# A minibinder for a two-component system response regulator

The target is a two-component system response regulator from a Gammaproteobacteria bacterium.

Target sequence: MPRIAIVDDSLFLANKIKNYLETQGHEIVGIADDGITGFELYKTASPDLITLDITMPNRDGFECLKDILVFNPDANVIVISAIDEQAVIVDCINKGAKGFIEKPLQLKSEVFCQDFNQTVNDALE

Starting binder sequence: NAREAEKERIRRKIRLEIEVSAEDIAEQEEELEAIDEMPGEEGAAERKALLEADLANFIRGQPRIIQRLEERLAALQ

Here is the predicted structure of the unmutated complex.
């Protein structure tokens, strides 16, 4: 059972992500609400994958992405973000993120969920 | 043309952001109401305060996302 950590400054959205991923057979091993606690969670829980919101205030998400990938270049990081400019997406992938999911989280849409599942499963391969 | 297509994509994203965040806010308000129905539960006051702060943060974030999209739309004129 893949072990997943979640970083998002919205507890509500973090729990929506958690509940959805649990229905897909994943175990959620922790939730963090900023980039500092997100990096600590990565180190202490050693998850198979971490989802990371880069739209958190003060660029915390970008710094957290960097910290995780410097610590473990093979880390499976999926970025989840309301920022969808192509340059931002490309930058995250070039830094080593394994995928990108656009907000808002349309968890009632089959197409969105299929893409979310595929993105997570591809990163875990 | 490509510029008009991008403007319409951004307008659609603005509508979607408004619709989904309104649903998310309503769900959070329902959670808060459920706590009010059971005020004697251990930890209820602390849980309510946490959820109220979380909702306030969620609401504060939405205008920034929409403002960025509107600025992108205006730049395309």
């Amino acid at each position: 059972m893949p072990r997943i950590a979640i970083v998002d400054d919205s507890l509500f959205l973090a729990n929506k992500i958690k509940n959805y991923l649990e229905t897909q057979g994943h175990e959620i091993v922790g939730i963090a609400d900023d980039g500092i606690t997100g990096f600590e969670l990565y180190k202490t829980a050693s998850p198979d994958l971490i989802t990371l919101d880069i739209t958190m205030p003060n660029r915390d998400g970008f710094e957290c992405l960097k910290d995780i990938l410097v610590f473990n270049p093979d880390a499976n990081v999926i970025v989840i973000s309301a920022i969808d400019e192509q340059a931002v997406i490309v930058d995250c992938i070039n830094k080593g993120a394994k995928g990108f999911i656009e907000k808002p989280l349309q968890l009632k849409s089959e197409v969105f969920c299929q893409d979310f599942n595929q993105t997570v499963n591809d990163a875990l391969e | 043309n490509a510029r008009e297509a991008e403007k319409e994509r951004i307008r659609r994203k603005i509508r979607l952001e408004i619709e989904v965040s309104a649903e998310d806010i309503a769900e959070q308000e329902e959670e808060l109401e459920a706590i009010d129905e059971m005020p004697g539960e251990e930890g209820a006051a602390e849980r309510k305060a946490l959820l109220e702060a979380d909702l306030a943060n969620f609401i504060r974030g939405q205008p920034r996302i929409i403002q960025r999209l509107e600025e992108r739309l205006a730049a395309l004129q």

All structures and shifts in binding described here are computed predictions, untested by measurement.

## Along the binder's two helices

Are R to P at position 15, E to W at position 17 and E to K at position 70 expected to increase the binder's affinity?

Yes, an increase is expected, and all three carry forward. The binder's E17 only grazes target P104, whereas W17 lies against A82, K103 and P104. Binder R9 also gains a salt bridge to target E102. Positions 15 and 70 make no steady contact, so the broad ring covering nonpolar surface is the likeliest cause, though it is not tested alone.

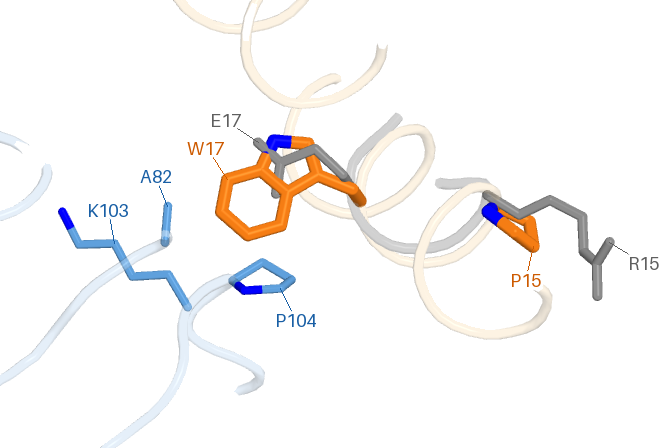
E to W at position 17 and R to P at position 15, with old side chains gray, new ones orange, and target A82, K103 and P104 blue. Only one of the repeated predictions is pictured each time, with dashes for its possible hydrogen bonds; the description keeps to bonds found in a majority of the models.

Do R to Q at position 9 and D to E at position 54 compromise binding?

Yes, predicted binding falls far below the best design so far. Binder Q9 has only a hydrogen bond to target D84, where arginine forms salt bridges with D84 and E102. The longer E54 reaches target N15 but gives up aspartate's hydrogen bonds to the backbone of L11 and F12. Either loss could be responsible.

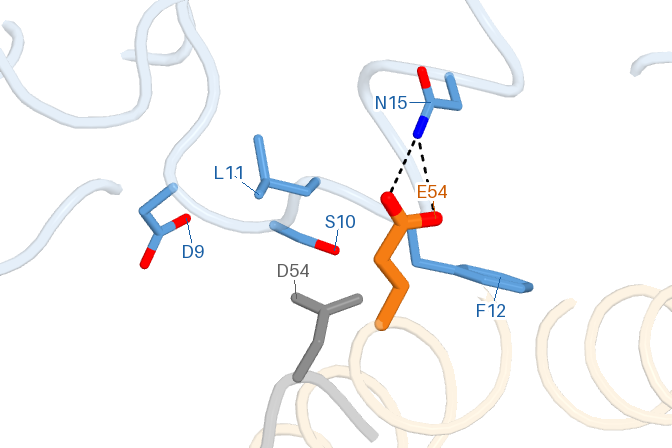
D to E at position 54, with target L11, F12 and N15.

Suppose the binder takes W to D at position 17, V to S at position 20 and D to S at position 24. What happens to binding?

It is predicted to weaken greatly, and the candidate cannot be placed reliably on the target. The changes remove side chains that cover target P104 and F12 and pair with K16. Small polar replacements probably leave the nonpolar surface bare.

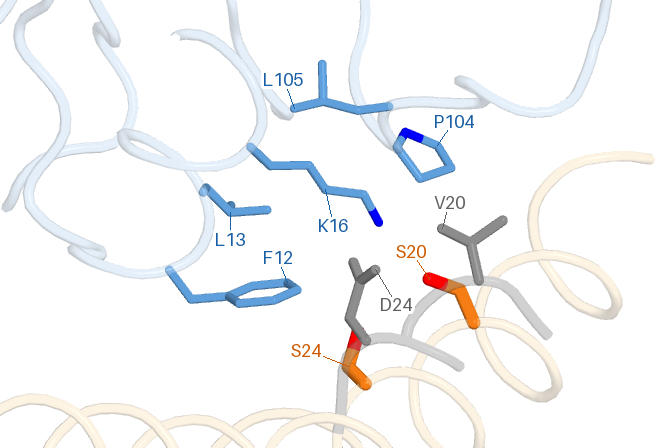
D to S at position 24 and V to S at position 20, overlaid on the earlier pose, with target F12, K16 and P104.

## The acidic patch and the surface around target F12

With K to M at position 13, F to M at position 58 and R to Q at position 72, would the binder hold on more firmly?

No, far less firmly, according to the prediction. Neutral M13 and Q72 cannot keep the salt bridges from binder K13 to target D84 and E102, or from binder R72 to target D84 and E85. Binder M58 loses the ring's contact with target L13 and merely brushes F12. Both charge and packing may matter.

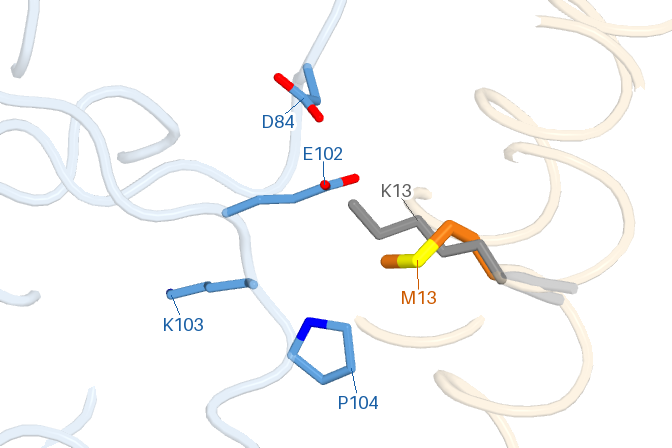
K to M at position 13, with target D84, E102, K103 and P104.

Do R to S at position 9, K to L at position 13 and Q to N at position 28 make the binder less effective?

Yes, it is predicted to be much less effective, and no dependable bound arrangement emerges. Binder R9 and K13 normally offset the negative charges of target D84 and E102, which serine and leucine cannot do. Shortening Q28, which rests against target F12, may add to the cost.

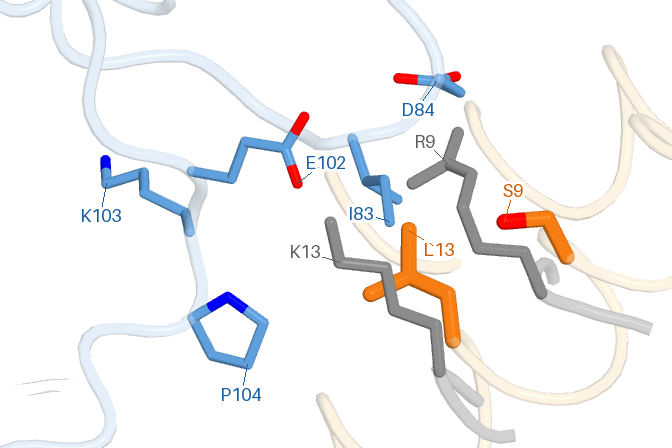
K to L at position 13 and R to S at position 9, with target D84 and E102.

Are L to V at position 16 and D to T at position 24 expected to raise affinity?

No, a large decrease is expected. The shorter binder V16 still meets target Q106 but no longer P104. Binder T24 stays against target F12 but lacks the charge to pair with K16. This suggests that reach at one position, charge at the other, or both are needed.

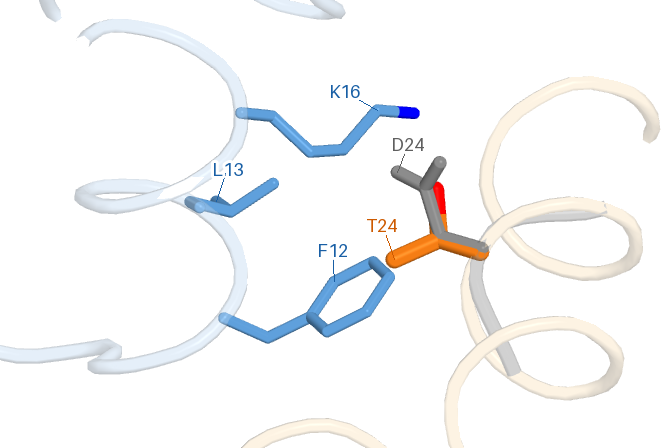
D to T at position 24, with target F12, L13 and K16.

Do E to M at position 27 and G to D at position 61 compromise binding?

No, they strengthen predicted binding, and this candidate becomes the best design so far. Binder M27 touches target F12 just as glutamate does, and position 61 has no steady contact before or after. A nonpolar methionine may suit the aromatic ring better, but the contacts do not show which change helps.

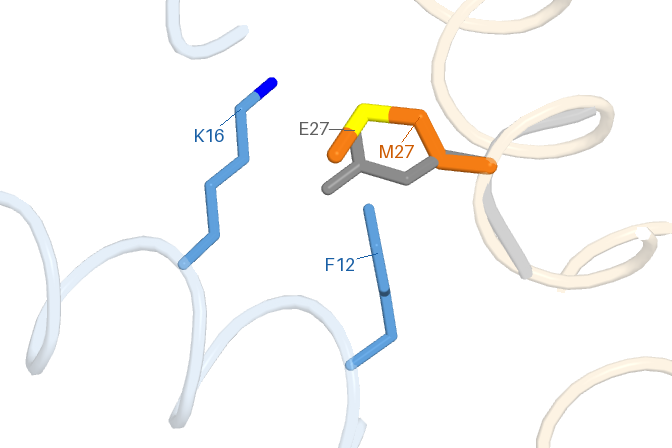
E to M at position 27, with target F12 and K16.

Suppose R to Y at position 9 and W to Q at position 17 are introduced. How does binding respond?

It is expected to weaken sharply, with the binder's placement left uncertain. Tyrosine lacks arginine's charge for target D84 and E102, and glutamine offers less surface than tryptophan to target A82, K103 and P104. Both are plausible causes.

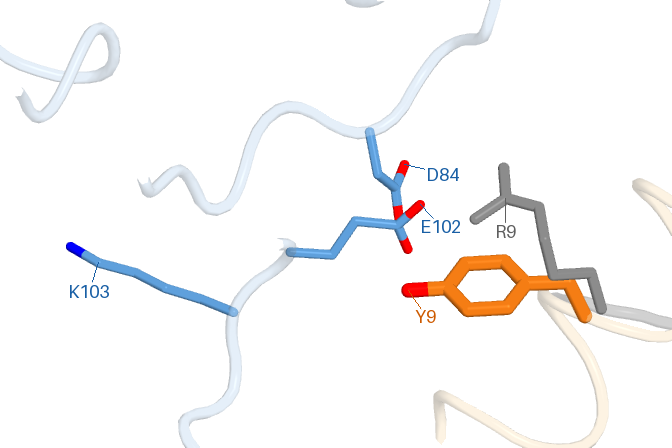
R to Y at position 9, overlaid on the earlier pose, with target D84, E102 and K103.

Would K to H at position 13 and E to D at position 31 give a firmer hold?

No, the modelled hold is less firm. Binder H13, shorter and mostly uncharged, loses lysine's salt bridges to target D84 and E102, and binder R72 loses its bridge to D84. Position 31 has no steady contact either way, which points to histidine as the likelier cause.

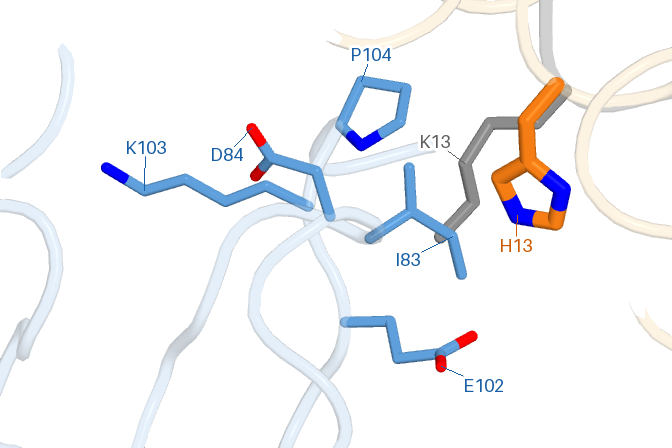
K to H at position 13, with target D84, E102, K103 and P104.

## Around target L11 and across the interface

Do L to I at position 50 and E to R at position 71 make the binder less effective?

No, it is predicted to be about equally effective, and the changes are not kept. Binder I50 only skims target L11, where leucine sits snugly, while position 71 makes no steady contact. The packing at position 50 seems to tolerate some loosening.

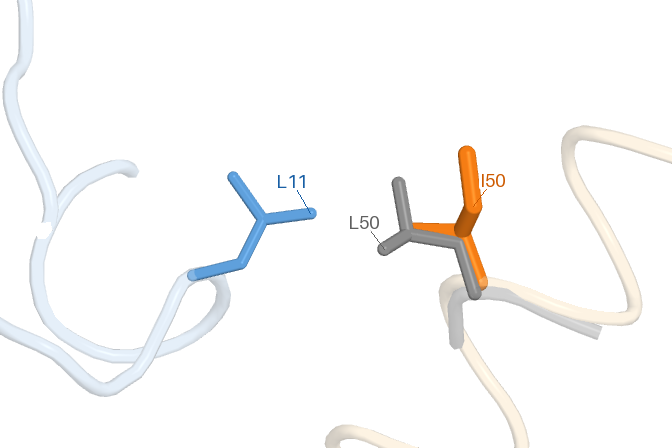
L to I at position 50, with target L11.

Are K to R at position 13, L to A at position 16 and D to E at position 54 expected to increase affinity?

No, a large drop is expected. Binder R13 pairs with target E102 but not D84, and the small A16 scarcely reaches target P104 and Q106. Binder E54 shifts to target S10, abandoning the backbone of L11 and F12. Keeping the same charges is apparently not enough when side-chain lengths change.

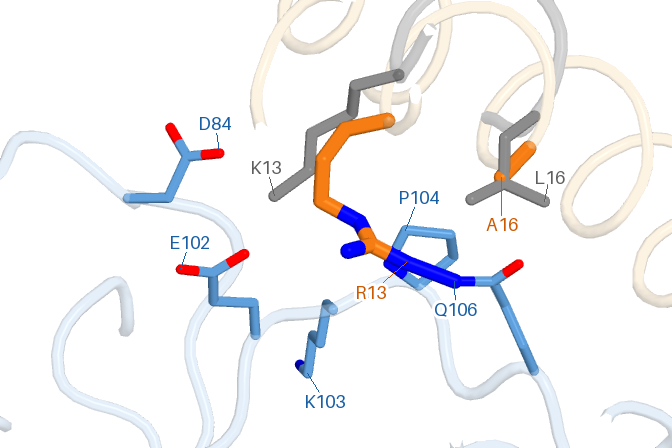
K to R at position 13 and L to A at position 16, with target D84, E102, P104 and Q106.

Do Q to M at position 28 and D to T at position 54 compromise binding?

Yes, computed binding suffers badly. Binder M28 keeps the contact with target F12, but T54 loses the hydrogen bonds to the backbone of L11 and F12. Binder L16 also slips off target P104. Aspartate often accepts hydrogen bonds from exposed backbone NH groups at the start of a helix, which may explain why candidates with either threonine or glutamate here fare poorly.

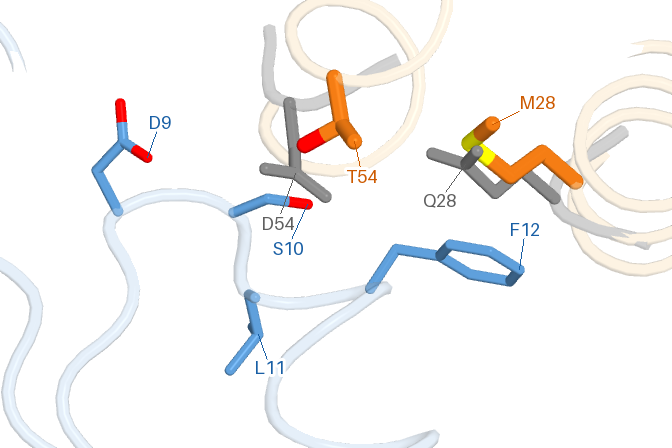
D to T at position 54 and Q to M at position 28, with target S10, L11 and F12.

Suppose the binder carries E to L at position 23, Q to Y at position 28 and F to I at position 58. What happens to binding?

It is predicted to weaken greatly, with no trustworthy model of the complex. Leucine cannot keep binder E23's salt bridge to target K108, tyrosine may crowd target F12, and isoleucine may fall short of target L13. These effects cannot be separated.

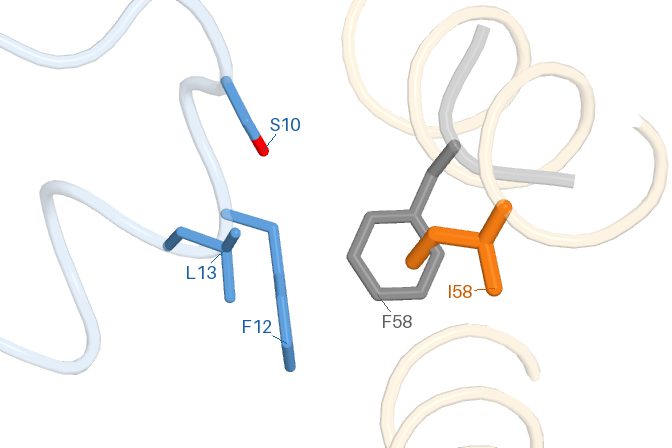
F to I at position 58, with target S10, F12 and L13.

## The target's P104 loop and its acidic neighbors

With W to E at position 17 and K to E at position 70, would the binder hold on more firmly?

No, the predicted hold is weaker. Both changes restore starting residues. Binder E17 keeps contact with target P104 but loses A82 and K103, while position 70 still has no steady partner. This strengthens the case for tryptophan, although a longer-range effect of charge at position 70 remains possible.

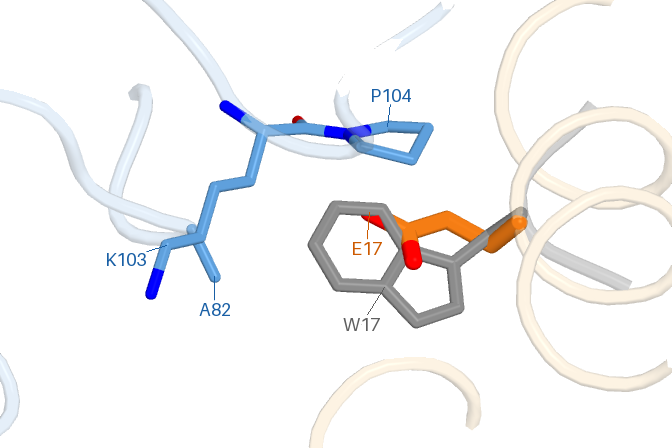
W to E at position 17, with target A82, K103 and P104.

Do A to V at position 53 and R to N at position 68 make the binder less effective?

No, predicted binding is about the same, and the best design so far stands. Neither position has a steady target contact before or after, which probably explains the tolerance. Binder F58 gains a contact with target F12 without evident benefit.

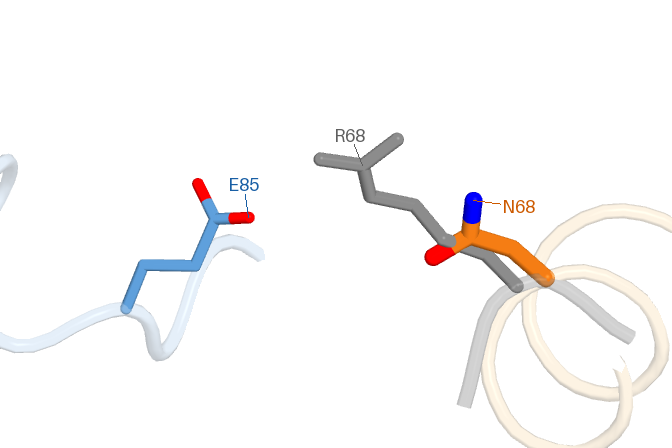
R to N at position 68, with target E85.

Are K to R at position 13 and L to Y at position 16 expected to increase affinity?

No, a decrease is expected. Binder R13 keeps the salt bridges to target D84 and E102 and adds a hydrogen bond to the backbone of K103. Binder Y16 meets target Q106 but loses P104. That lost packing is the likelier cause, though arginine is not tested alone.

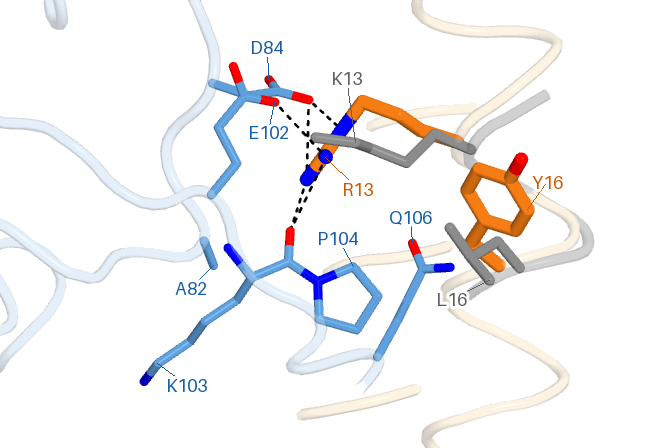
K to R at position 13 and L to Y at position 16, with target D84, E102, K103, P104 and Q106.

## The whole interface

The best design overall is predicted to bind far better than the start. It carries R to P at position 15, E to W at position 17, E to M at position 27, G to D at position 61 and E to K at position 70.

Final binder sequence: NAREAEKERIRRKIPLWIEVSAEDIAMQEEELEAIDEMPGEEGAAERKALLEADLANFIRDQPRIIQRLKERLAALQ

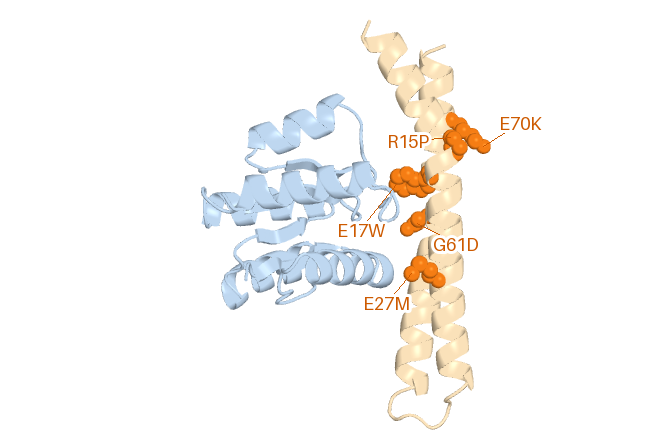
The final complex, with the target pale blue, the binder pale orange and side chains that differ from the start as orange spheres.

Every candidate combines changes, so the role of each position is inferred. The predictions favor positive side chains at binder R9, K13 and R72, facing the target's acidic D84, E85 and E102. Around target P104 they favor well-fitted nonpolar groups: binder L16, V20 and the broad ring of W17.

At the target's L11 to K16 helix, they favor the binder's short D54 for backbone hydrogen bonds, M27 and Q28 against target F12, and aromatic F58 against target L13. The binder's acidic D24 and E23 complement target K16 and K108, respectively.

Binder positions 50, 53, 68 and 71 appear to tolerate the changes tried. The predictions argue against neutralizing binder R9, K13 or R72, shrinking the side chains around target P104, or replacing binder D54, even with glutamate.